Side-chain swaps in an antibody Fv against a YCII-related protein

The target, a YCII-related domain-containing protein from Croceicoccus: MFILDITYTAPTERMDELLPDHVAWLEKGRDAGRFVAWGRKVPRTGGMVFAVGVRVEIEAEAQRDPFVANGAASVTVIEFDAKFAAEGLEALRR

The starting antibody Fv: VH: QVQLVESGGGVVQPGRSLRLSCAASGFTISSSHMHWVRQAPGKGLEWVAVMRGITGDTDYVDSVKGRFTISRDNSKNTLYLQMNRLRAEDTAVYYCARTPKKLVEIDGKYYYLGMDVWGQGTTVTVSS VL: DIQMTQSPSSLSASVGDRVTITCRASQGILKSLGWYQQKPGKAPKRLIYAASILQSGVPSRFSGSGSGTEFTLTISSVQPEDFVTYYCLQLFSTLRTFGGGTKVEIK

Predicted complex (target, then binder):
Amino acid sequence: MFILDITYTAPTERMDELLPDHVAWLEKGRDAGRFVAWGRKVPRTGGMVFAVGVRVEIEAEAQRDPFVANGAASVTVIEFDAKFAAEGLEALRR
Amino acid sequence: QVQLVESGGGVVQPGRSLRLSCAASGFTISSSHMHWVRQAPGKGLEWVAVMRGITGDTDYVDSVKGRFTISRDNSKNTLYLQMNRLRAEDTAVYYCARTPKKLVEIDGKYYYLGMDVWGQGTTVTVSS
Amino acid sequence: DIQMTQSPSSLSASVGDRVTITCRASQGILKSLGWYQQKPGKAPKRLIYAASILQSGVPSRFSGSGSGTEFTLTISSVQPEDFVTYYCLQLFSTLRTFGGGTKVEIK
């Protein structure tokens, strides 16, 4: 399991301009079975994407985020080895 | 003042190619998601392809993958559909359509507004 | 692909009738659904987006409802200009899908 830890580096107006393409990137990853969950940080300083796959491929995909590709955010890829997941959250373990 | 105008339709034999154009005015096509939608005679609407605004990323319905290519020329504000190896079942009116670069947020989820502007269509007939 | 099953394929109504059209998705799509009207020989026109939000300039007799897998378009009192074809469109999958359409005919 991987977490794409996204941090905004551009003003809100620029993030809003990119948002429709960022959402399309998320949805394409979901439809491909690559992204299993995502959300916005509280406070709104960025987002997180939970991904499955191979590290090299996930790192490449993180750079294709329109936020990252257009210099509006940075991303850190964190590998997460889930030791426990509650019933119904089994996707977190693989 | 927002307008889309398709052109390039015609009658062609199976196996041939056509290139459709969609000229946009009143907005910049690279700021929006652009679609091709077709309608066979007497049939319903079929989504064909999309090109995303900023990224230029594309998706296609399975029946046209490898044969059709969506592209754009931002300097001409024009969307294209290159249709190769045409088949009789590709016979349709082809529309271009815009999804505006705006989302609505409901209960923390974002939703696209759908296709708000359509052209009048261009007719492609593939027959022997 | 997400299949959209639209029903009925056609219906007959008199001016002033309440008309209801249904779309069912093969999987949950949240509120990612739009409704479109198409007059003969014309391009489609968006009526409703996000399942229930009425497009500006569309008469208030049109309404949409639903979430998940089942959605309805309602015309509270059908008018002469409403005897045309209606389509739903799902926008949840990156591969967009229209319903099969519903032709509303005058009785």
């Amino acid at each position: 399991m991987f977490i794409l830890d996204i941090t905004y580096t551009a003003p809100t107006e620029r993030m809003d301009e990119l948002l429709p393409d960022h959402v399309a990137w998320l949805e394409k990853g979901r439809d491909a079975g690559r992204f299993v969950a995502w959300g916005r940080k509280v406070p709104r300083t960025g987002g997180m994407v939970f991904a499955v796959g191979v590290r090299v491929e996930i790192e490449a995909e993180a750079q294709r985020d329109p936020f990252v590709a257009n210099g509006a955010a940075s991303v850190t890829v964190i590998e997460f080895d889930a030791k426990f997941a509650a019933e119904g959250l089994e996707a977190l373990r693989r | 003042q927002v307008q889309l105008v398709e052109s390039g339709g015609g009658v062609v034999q199976p196996g041939r190619s056509l290139r459709l154009s969609c000229a946009a005015s009143g907005f910049t096509i690279s700021s929006s998601h652009m679609h091709w939608v077709r309608q066979a005679p007497g049939k319903g609407l079929e989504w064909v392809a999309v090109m995303r605004g900023i990224t230029g990323d594309t998706d296609y319905v399975d029946s046209v993958k490898g044969r059709f290519t969506i592209s754009r020329d931002n300097s001409k504000n024009t969307l294209y559909l290159q249709m190769n190896r045409l088949r009789a079942e590709d016979t349709a009116v082809y529309y271009c359509a815009r999804t505006p670069k705006k989302l609505v947020e409901i209960d923390g989820k974002y939703y696209y507004l759908g296709m708000d502007v359509w052209g009048q269509g261009t007719t492609v007939t593939v027959s022997s | 692909d997400i299949q959209m099953t639209q029903s009925p394929s056609s219906l007959s109504a008199s001016v002033g009738d309440r008309v209801t059209i249904t779309c069912r998705a093969s999987q949950g799509i949240l509120k990612s659904l739009g409704w479109y009207q198409q007059k003969p020989g014309k391009a489609p026109k968006r009526l409703i987006y996000a399942a229930s939000i009425l497009q500006s300039g569309v008469p208030s007799r049109f309404s949409g409802s639903g979430s998940g897998t089942e959605f309805t378009l309602t015309i509270s009192s059908v008018q002469p200009e409403d005897f045309v074809t209606y389509y739903c469109l799902q926008l949840f999958s990156t591969l967009r899908t229209f319903g099969g359409g519903t032709k509303v005919e005058i009785k």

The site was a mostly helical surface, with nonpolar Leu19, Pro20, Val23 and Ala24 set among charged Asp21, Glu27, Lys28, Arg30 and Asp31, and with Arg40 on a nearby strand. Antibody residues are marked VH or VL and numbered sequentially along each chain; unmarked residues are the target's. All structures and outcomes here were predicted by computer, and none was measured.

The first design paired VH Y112L with VL F92Q and was predicted to bind far more weakly than the start. VH Tyr112, in CDR-H3, had rested on Pro20 and Val23 and hydrogen-bonded to the target backbone, while VL Phe92, in CDR-L3, had lain against Arg30. With both rings gone, the antibody could not be placed reliably, and neither swap could be blamed alone.

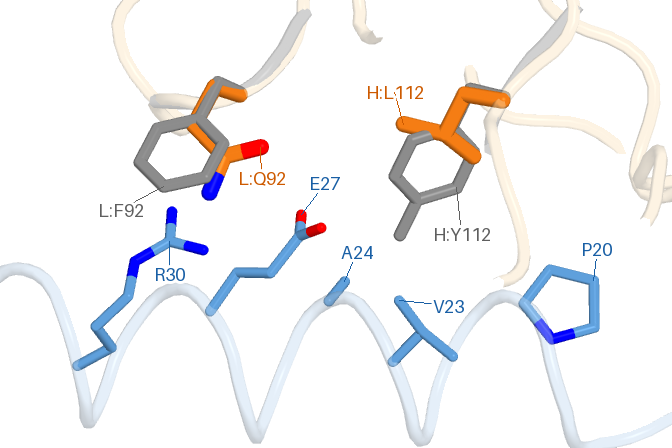
VH Y112L and VL F92Q, overlaid on the earlier pose near Pro20, Val23 and Arg30, with old side chains gray, new ones orange and target residues blue. These views use one predicted model apiece and draw its polar contacts as dashes; only those that persist from model to model count as bonds in the text.

VH K101A, in CDR-H3, raised predicted affinity and became the best design so far. The lysine had touched Glu17 and Pro20 and hydrogen-bonded to the Glu17 backbone, whereas alanine only grazed Pro20. Lost contacts do not explain a gain, though confining a flexible, charged side chain may have cost more than it returned.

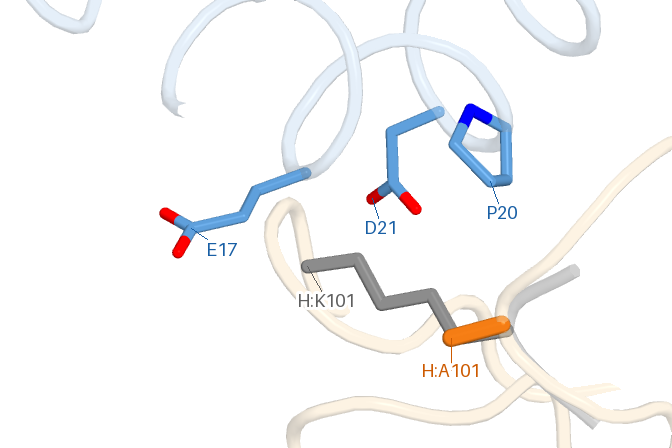
VH K101A beside Glu17, Pro20 and Asp21.

With VH R52A added, predicted affinity was much lower. This CDR-H2 arginine had lain against Ala24, close to the like charge of Lys28. Alanine only brushed Asp21, the salt bridges from VH Asp57 and VH Asp59 to Lys28 disappeared, and VH His33 left Pro20. A longer side chain here probably helped keep its neighbors in position.

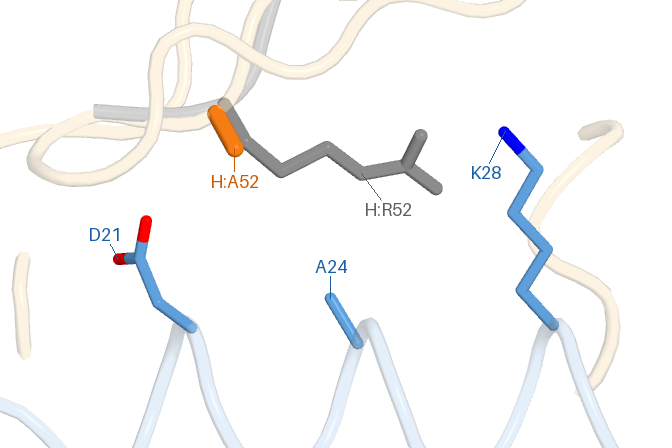
VH R52A with Asp21, Ala24 and Lys28.

VH I54A, in the same loop, was predicted to weaken binding. Alanine kept the isoleucine's contact and backbone hydrogen bond with Asp21 but could not reach Leu18. VH Thr55 also lost a hydrogen bond to Asp21, and VH His33 its contact with Pro20, suggesting a local loosening with nothing gained in exchange.

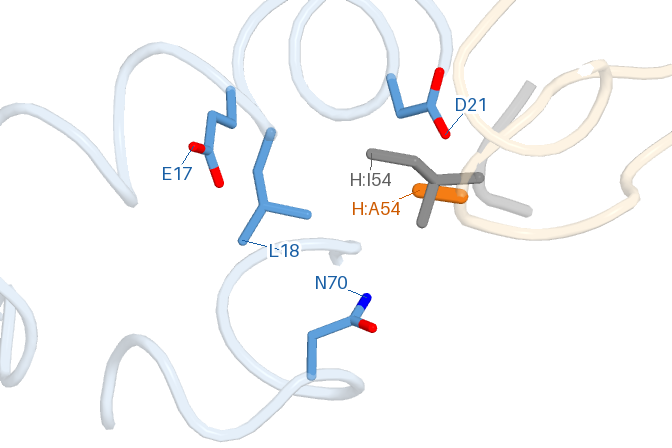
VH I54A near Leu18 and Asp21.

The design carrying VH L103N was predicted to bind far more weakly. The CDR-H3 leucine had covered Leu19, Pro20 and Val23, and with asparagine no dependable arrangement of the complex emerged. An amide gives up water when buried, and these nonpolar side chains likely offered it no hydrogen bonds in return.

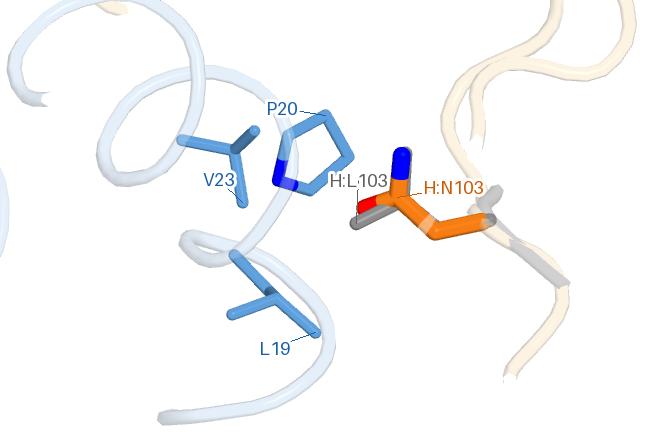
VH L103N facing Leu19, Pro20 and Val23.

Combining VL L91K and VL F92P sharply lowered predicted affinity. VL Leu91 had only skimmed Glu27, while VL Phe92 had met Arg30 through both packing and a backbone hydrogen bond. The new pose was too uncertain to interpret. Proline may have distorted CDR-L3, or lysine may have fitted poorly; the pair could not distinguish these causes.

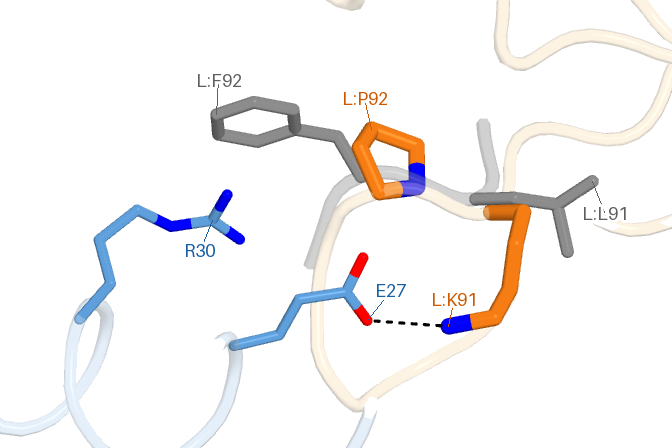
VL L91K and VL F92P near Glu27 and Arg30.

VH Y112W was predicted to strengthen binding, and it joined VH K101A in the best design so far. Tryptophan gave up the tyrosine's hydrogen bonds to the backbone of Pro20 and Ala24, but spread across Pro20, Val23, Ala24 and Glu27 and hydrogen-bonded to Glu27. VH Ala101 settled against Pro20 as VH His33 and VH Leu103 drew away. The broad indole, with its NH donor, seemed well matched to a nonpolar patch ending in an acidic residue.

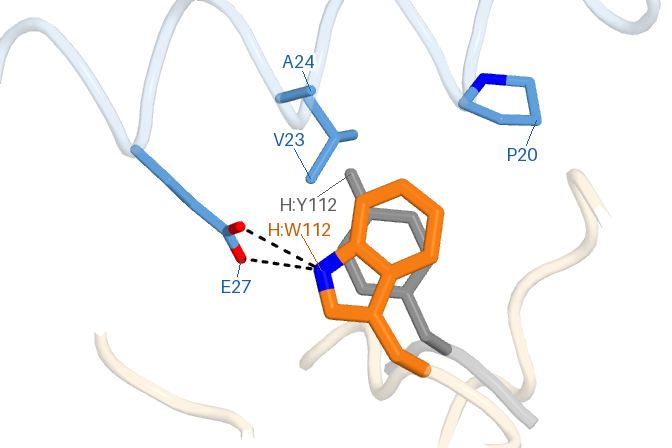
VH Y112W with Pro20, Val23, Ala24 and Glu27.

VL T94S, in CDR-L3, left predicted affinity about the same and was not kept. Serine preserved the threonine's backbone and side-chain hydrogen bonds to Asp31 but no longer pressed against Glu27 and Lys28. That packing appeared dispensable while the hydrogen bonds remained.

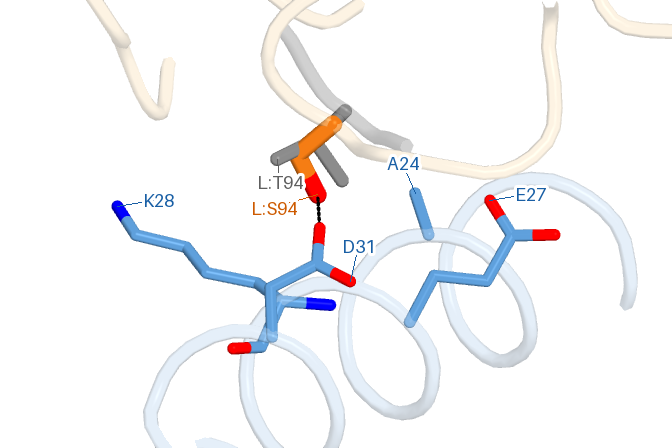
VL T94S near Glu27, Lys28 and Asp31.

Together, VH T55L and VH W112L were predicted to weaken binding greatly. VH Thr55 had hydrogen-bonded to Asp21 and touched Pro66, and VH Trp112 had spanned the helix face. Leucine could supply neither the hydroxyl nor the ring, and the model found no trustworthy pose. Leucine at VH 112 had again accompanied a large loss, though never on its own.

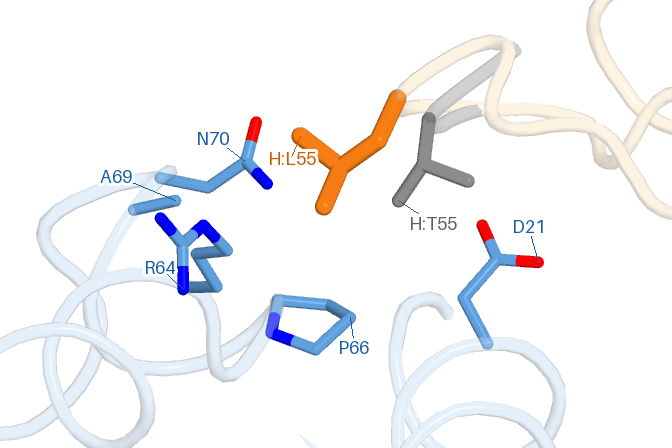
VH T55L, one of the two swaps, near Asp21 and Pro66.

Predicted affinity hardly changed with VH D59E, so this CDR-H2 position stayed aspartate. The longer glutamate still touched Lys28 but lost the salt bridge, and the backbone hydrogen bond from VH Thr58 to Lys28 went too. VH Asp57 still paired with that lysine, which may have cushioned the change.

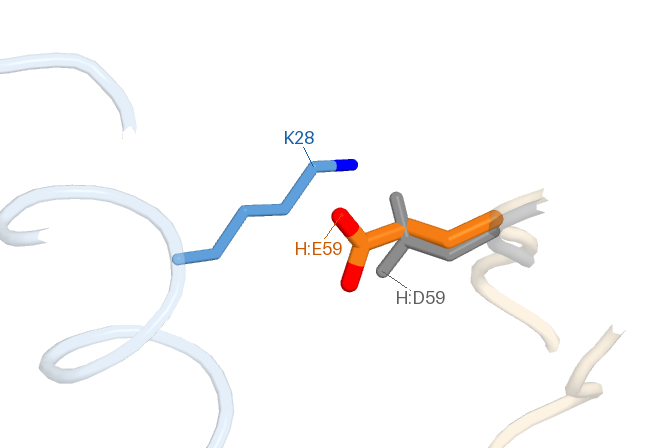
VH D59E beside Lys28.

VH L103A gave a much lower predicted affinity. Leucine had been resting on Leu19 and Val23, whereas alanine made no lasting contact with the target. Taken with the asparagine result, this suggested that the position needed both nonpolar character and enough length to reach the helix.

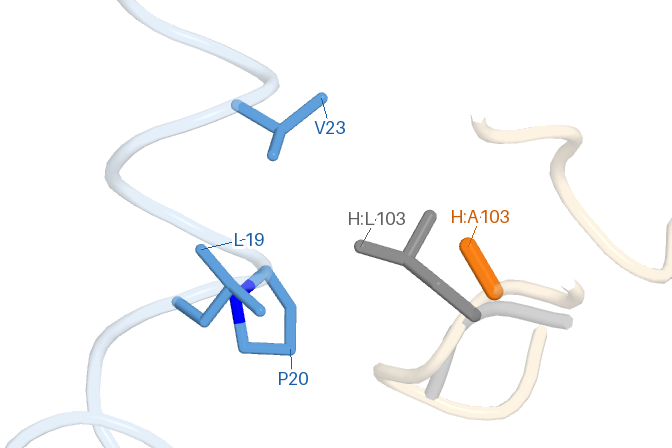
VH L103A opposite Leu19, Pro20 and Val23.

VH G53A, in CDR-H2, made little difference to predicted binding and was set aside. Like glycine, alanine only brushed Asp21. VH Leu103 regained Pro20 while VH His33 lost its hydrogen bond to Asp21, changes that may have offset each other.

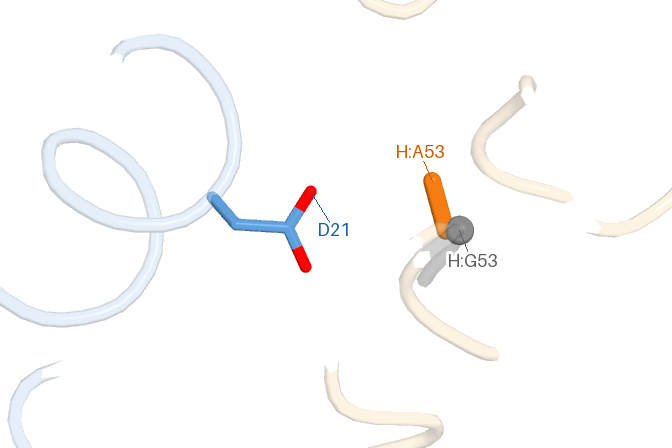
VH G53A next to Asp21.

The VL T94I design was predicted to bind about as tightly as the best design so far, and threonine stayed. Isoleucine retained the packing on Glu27 and Lys28 and the backbone hydrogen bond to Asp31, but had no hydroxyl to offer Asp31; VH Thr58 also lost its bond to Lys28. Serine and isoleucine each kept a different part of the threonine's role, and either part seemed sufficient.

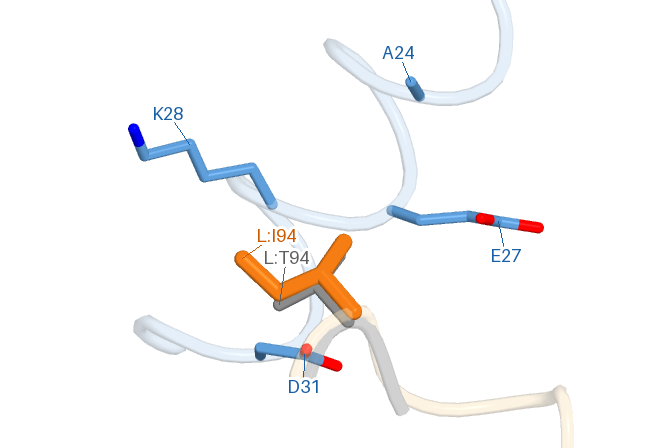
VL T94I near Glu27, Lys28 and Asp31.

When VH R52E was paired with VL T94G, predicted affinity was lower. Glutamate formed a salt bridge with Lys28 in place of the arginine's contact with Ala24, and glycine kept only the backbone hydrogen bond to Asp31. VH Leu103 regained Pro20, but CDR-H2 lost contact with Leu18 and some hydrogen bonding to Asp21 and Lys28. Neither swap was isolated, but a new charge pair did not secure a net gain.

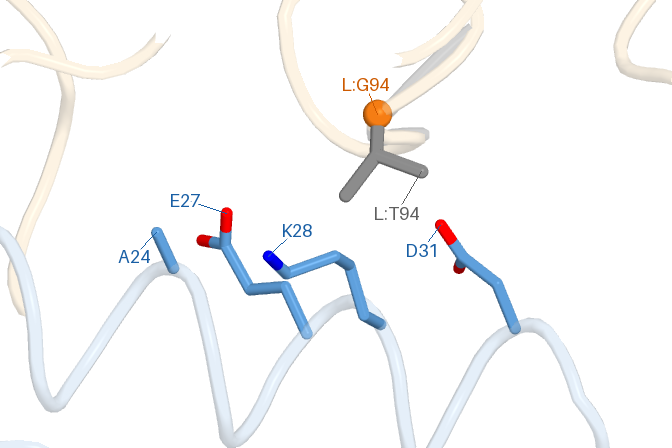
VL T94G, one of the two swaps, near Glu27, Lys28 and Asp31.

VH H33Y with VH I54T was predicted to bind more tightly, and both swaps were kept. In CDR-H1, tyrosine retained the histidine's hydrogen bond to Asp21, added bonds to the backbone of Pro20 and Asp21, and lay against Ala24. Threonine gave up the isoleucine's contact with Leu18 and bonded to Asp21 through its side chain instead of its backbone. VH Thr55 lost its hydrogen bonds to Asp21 and VH Ala101 left Pro20, while VH Leu103 returned to Pro20 and VH Asp57 closed against Lys28. The new hydroxyls plausibly suited the surface around Asp21, but the credit belonged to the pair.

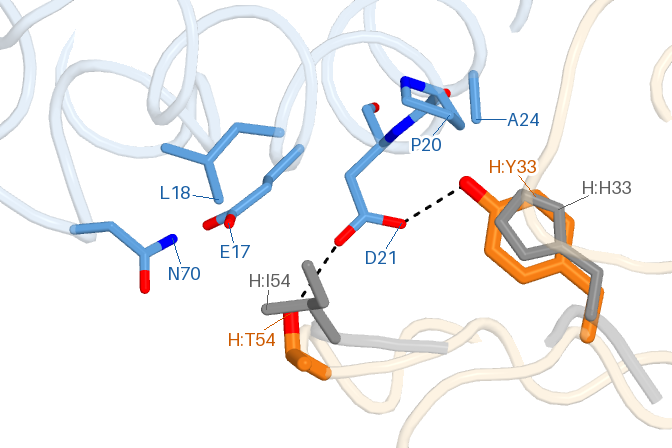
VH H33Y and VH I54T around Leu18, Pro20, Asp21 and Ala24.

That design, carrying VH H33Y, I54T, K101A and Y112W, was the best overall, with a confidently modelled interface and far higher predicted affinity than the start.

Its sequence: VH: QVQLVESGGGVVQPGRSLRLSCAASGFTISSSYMHWVRQAPGKGLEWVAVMRGTTGDTDYVDSVKGRFTISRDNSKNTLYLQMNRLRAEDTAVYYCARTPAKLVEIDGKYYWLGMDVWGQGTTVTVSS VL: DIQMTQSPSSLSASVGDRVTITCRASQGILKSLGWYQQKPGKAPKRLIYAASILQSGVPSRFSGSGSGTEFTLTISSVQPEDFVTYYCLQLFSTLRTFGGGTKVEIK

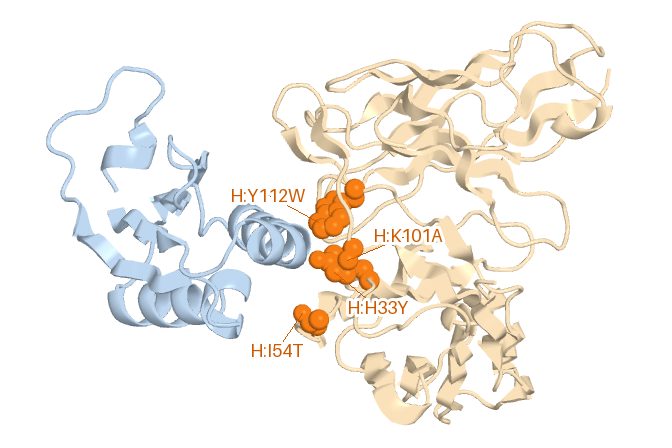
The final complex, with the target pale blue, the antibody pale orange and the changed side chains as orange spheres.

The predictions favored covering the target's nonpolar helix face with leucine at VH 103 and a large aromatic at VH 112, where tryptophan also reached Glu27. They favored alanine over lysine at VH 101, and tyrosine at VH 33 together with threonine at VH 54 as hydrogen-bond donors to Asp21. Around this core, VH Asp57 and VH Asp59 paired with Lys28, VL Phe92 met Arg30, and VH Tyr110, never varied, reached Leu19 and Arg40. VL 94 bonded to Asp31 through its backbone and accepted threonine, serine or isoleucine.

The predictions argued most clearly against a small or polar residue at VH 103 and against alanine at VH 52 or VH 54; arginine at VH 52 was worth keeping despite nearby Lys28. Replacing the ring at VH 112 or VL 92 with a nonaromatic residue also looked risky, although that evidence came only from paired swaps.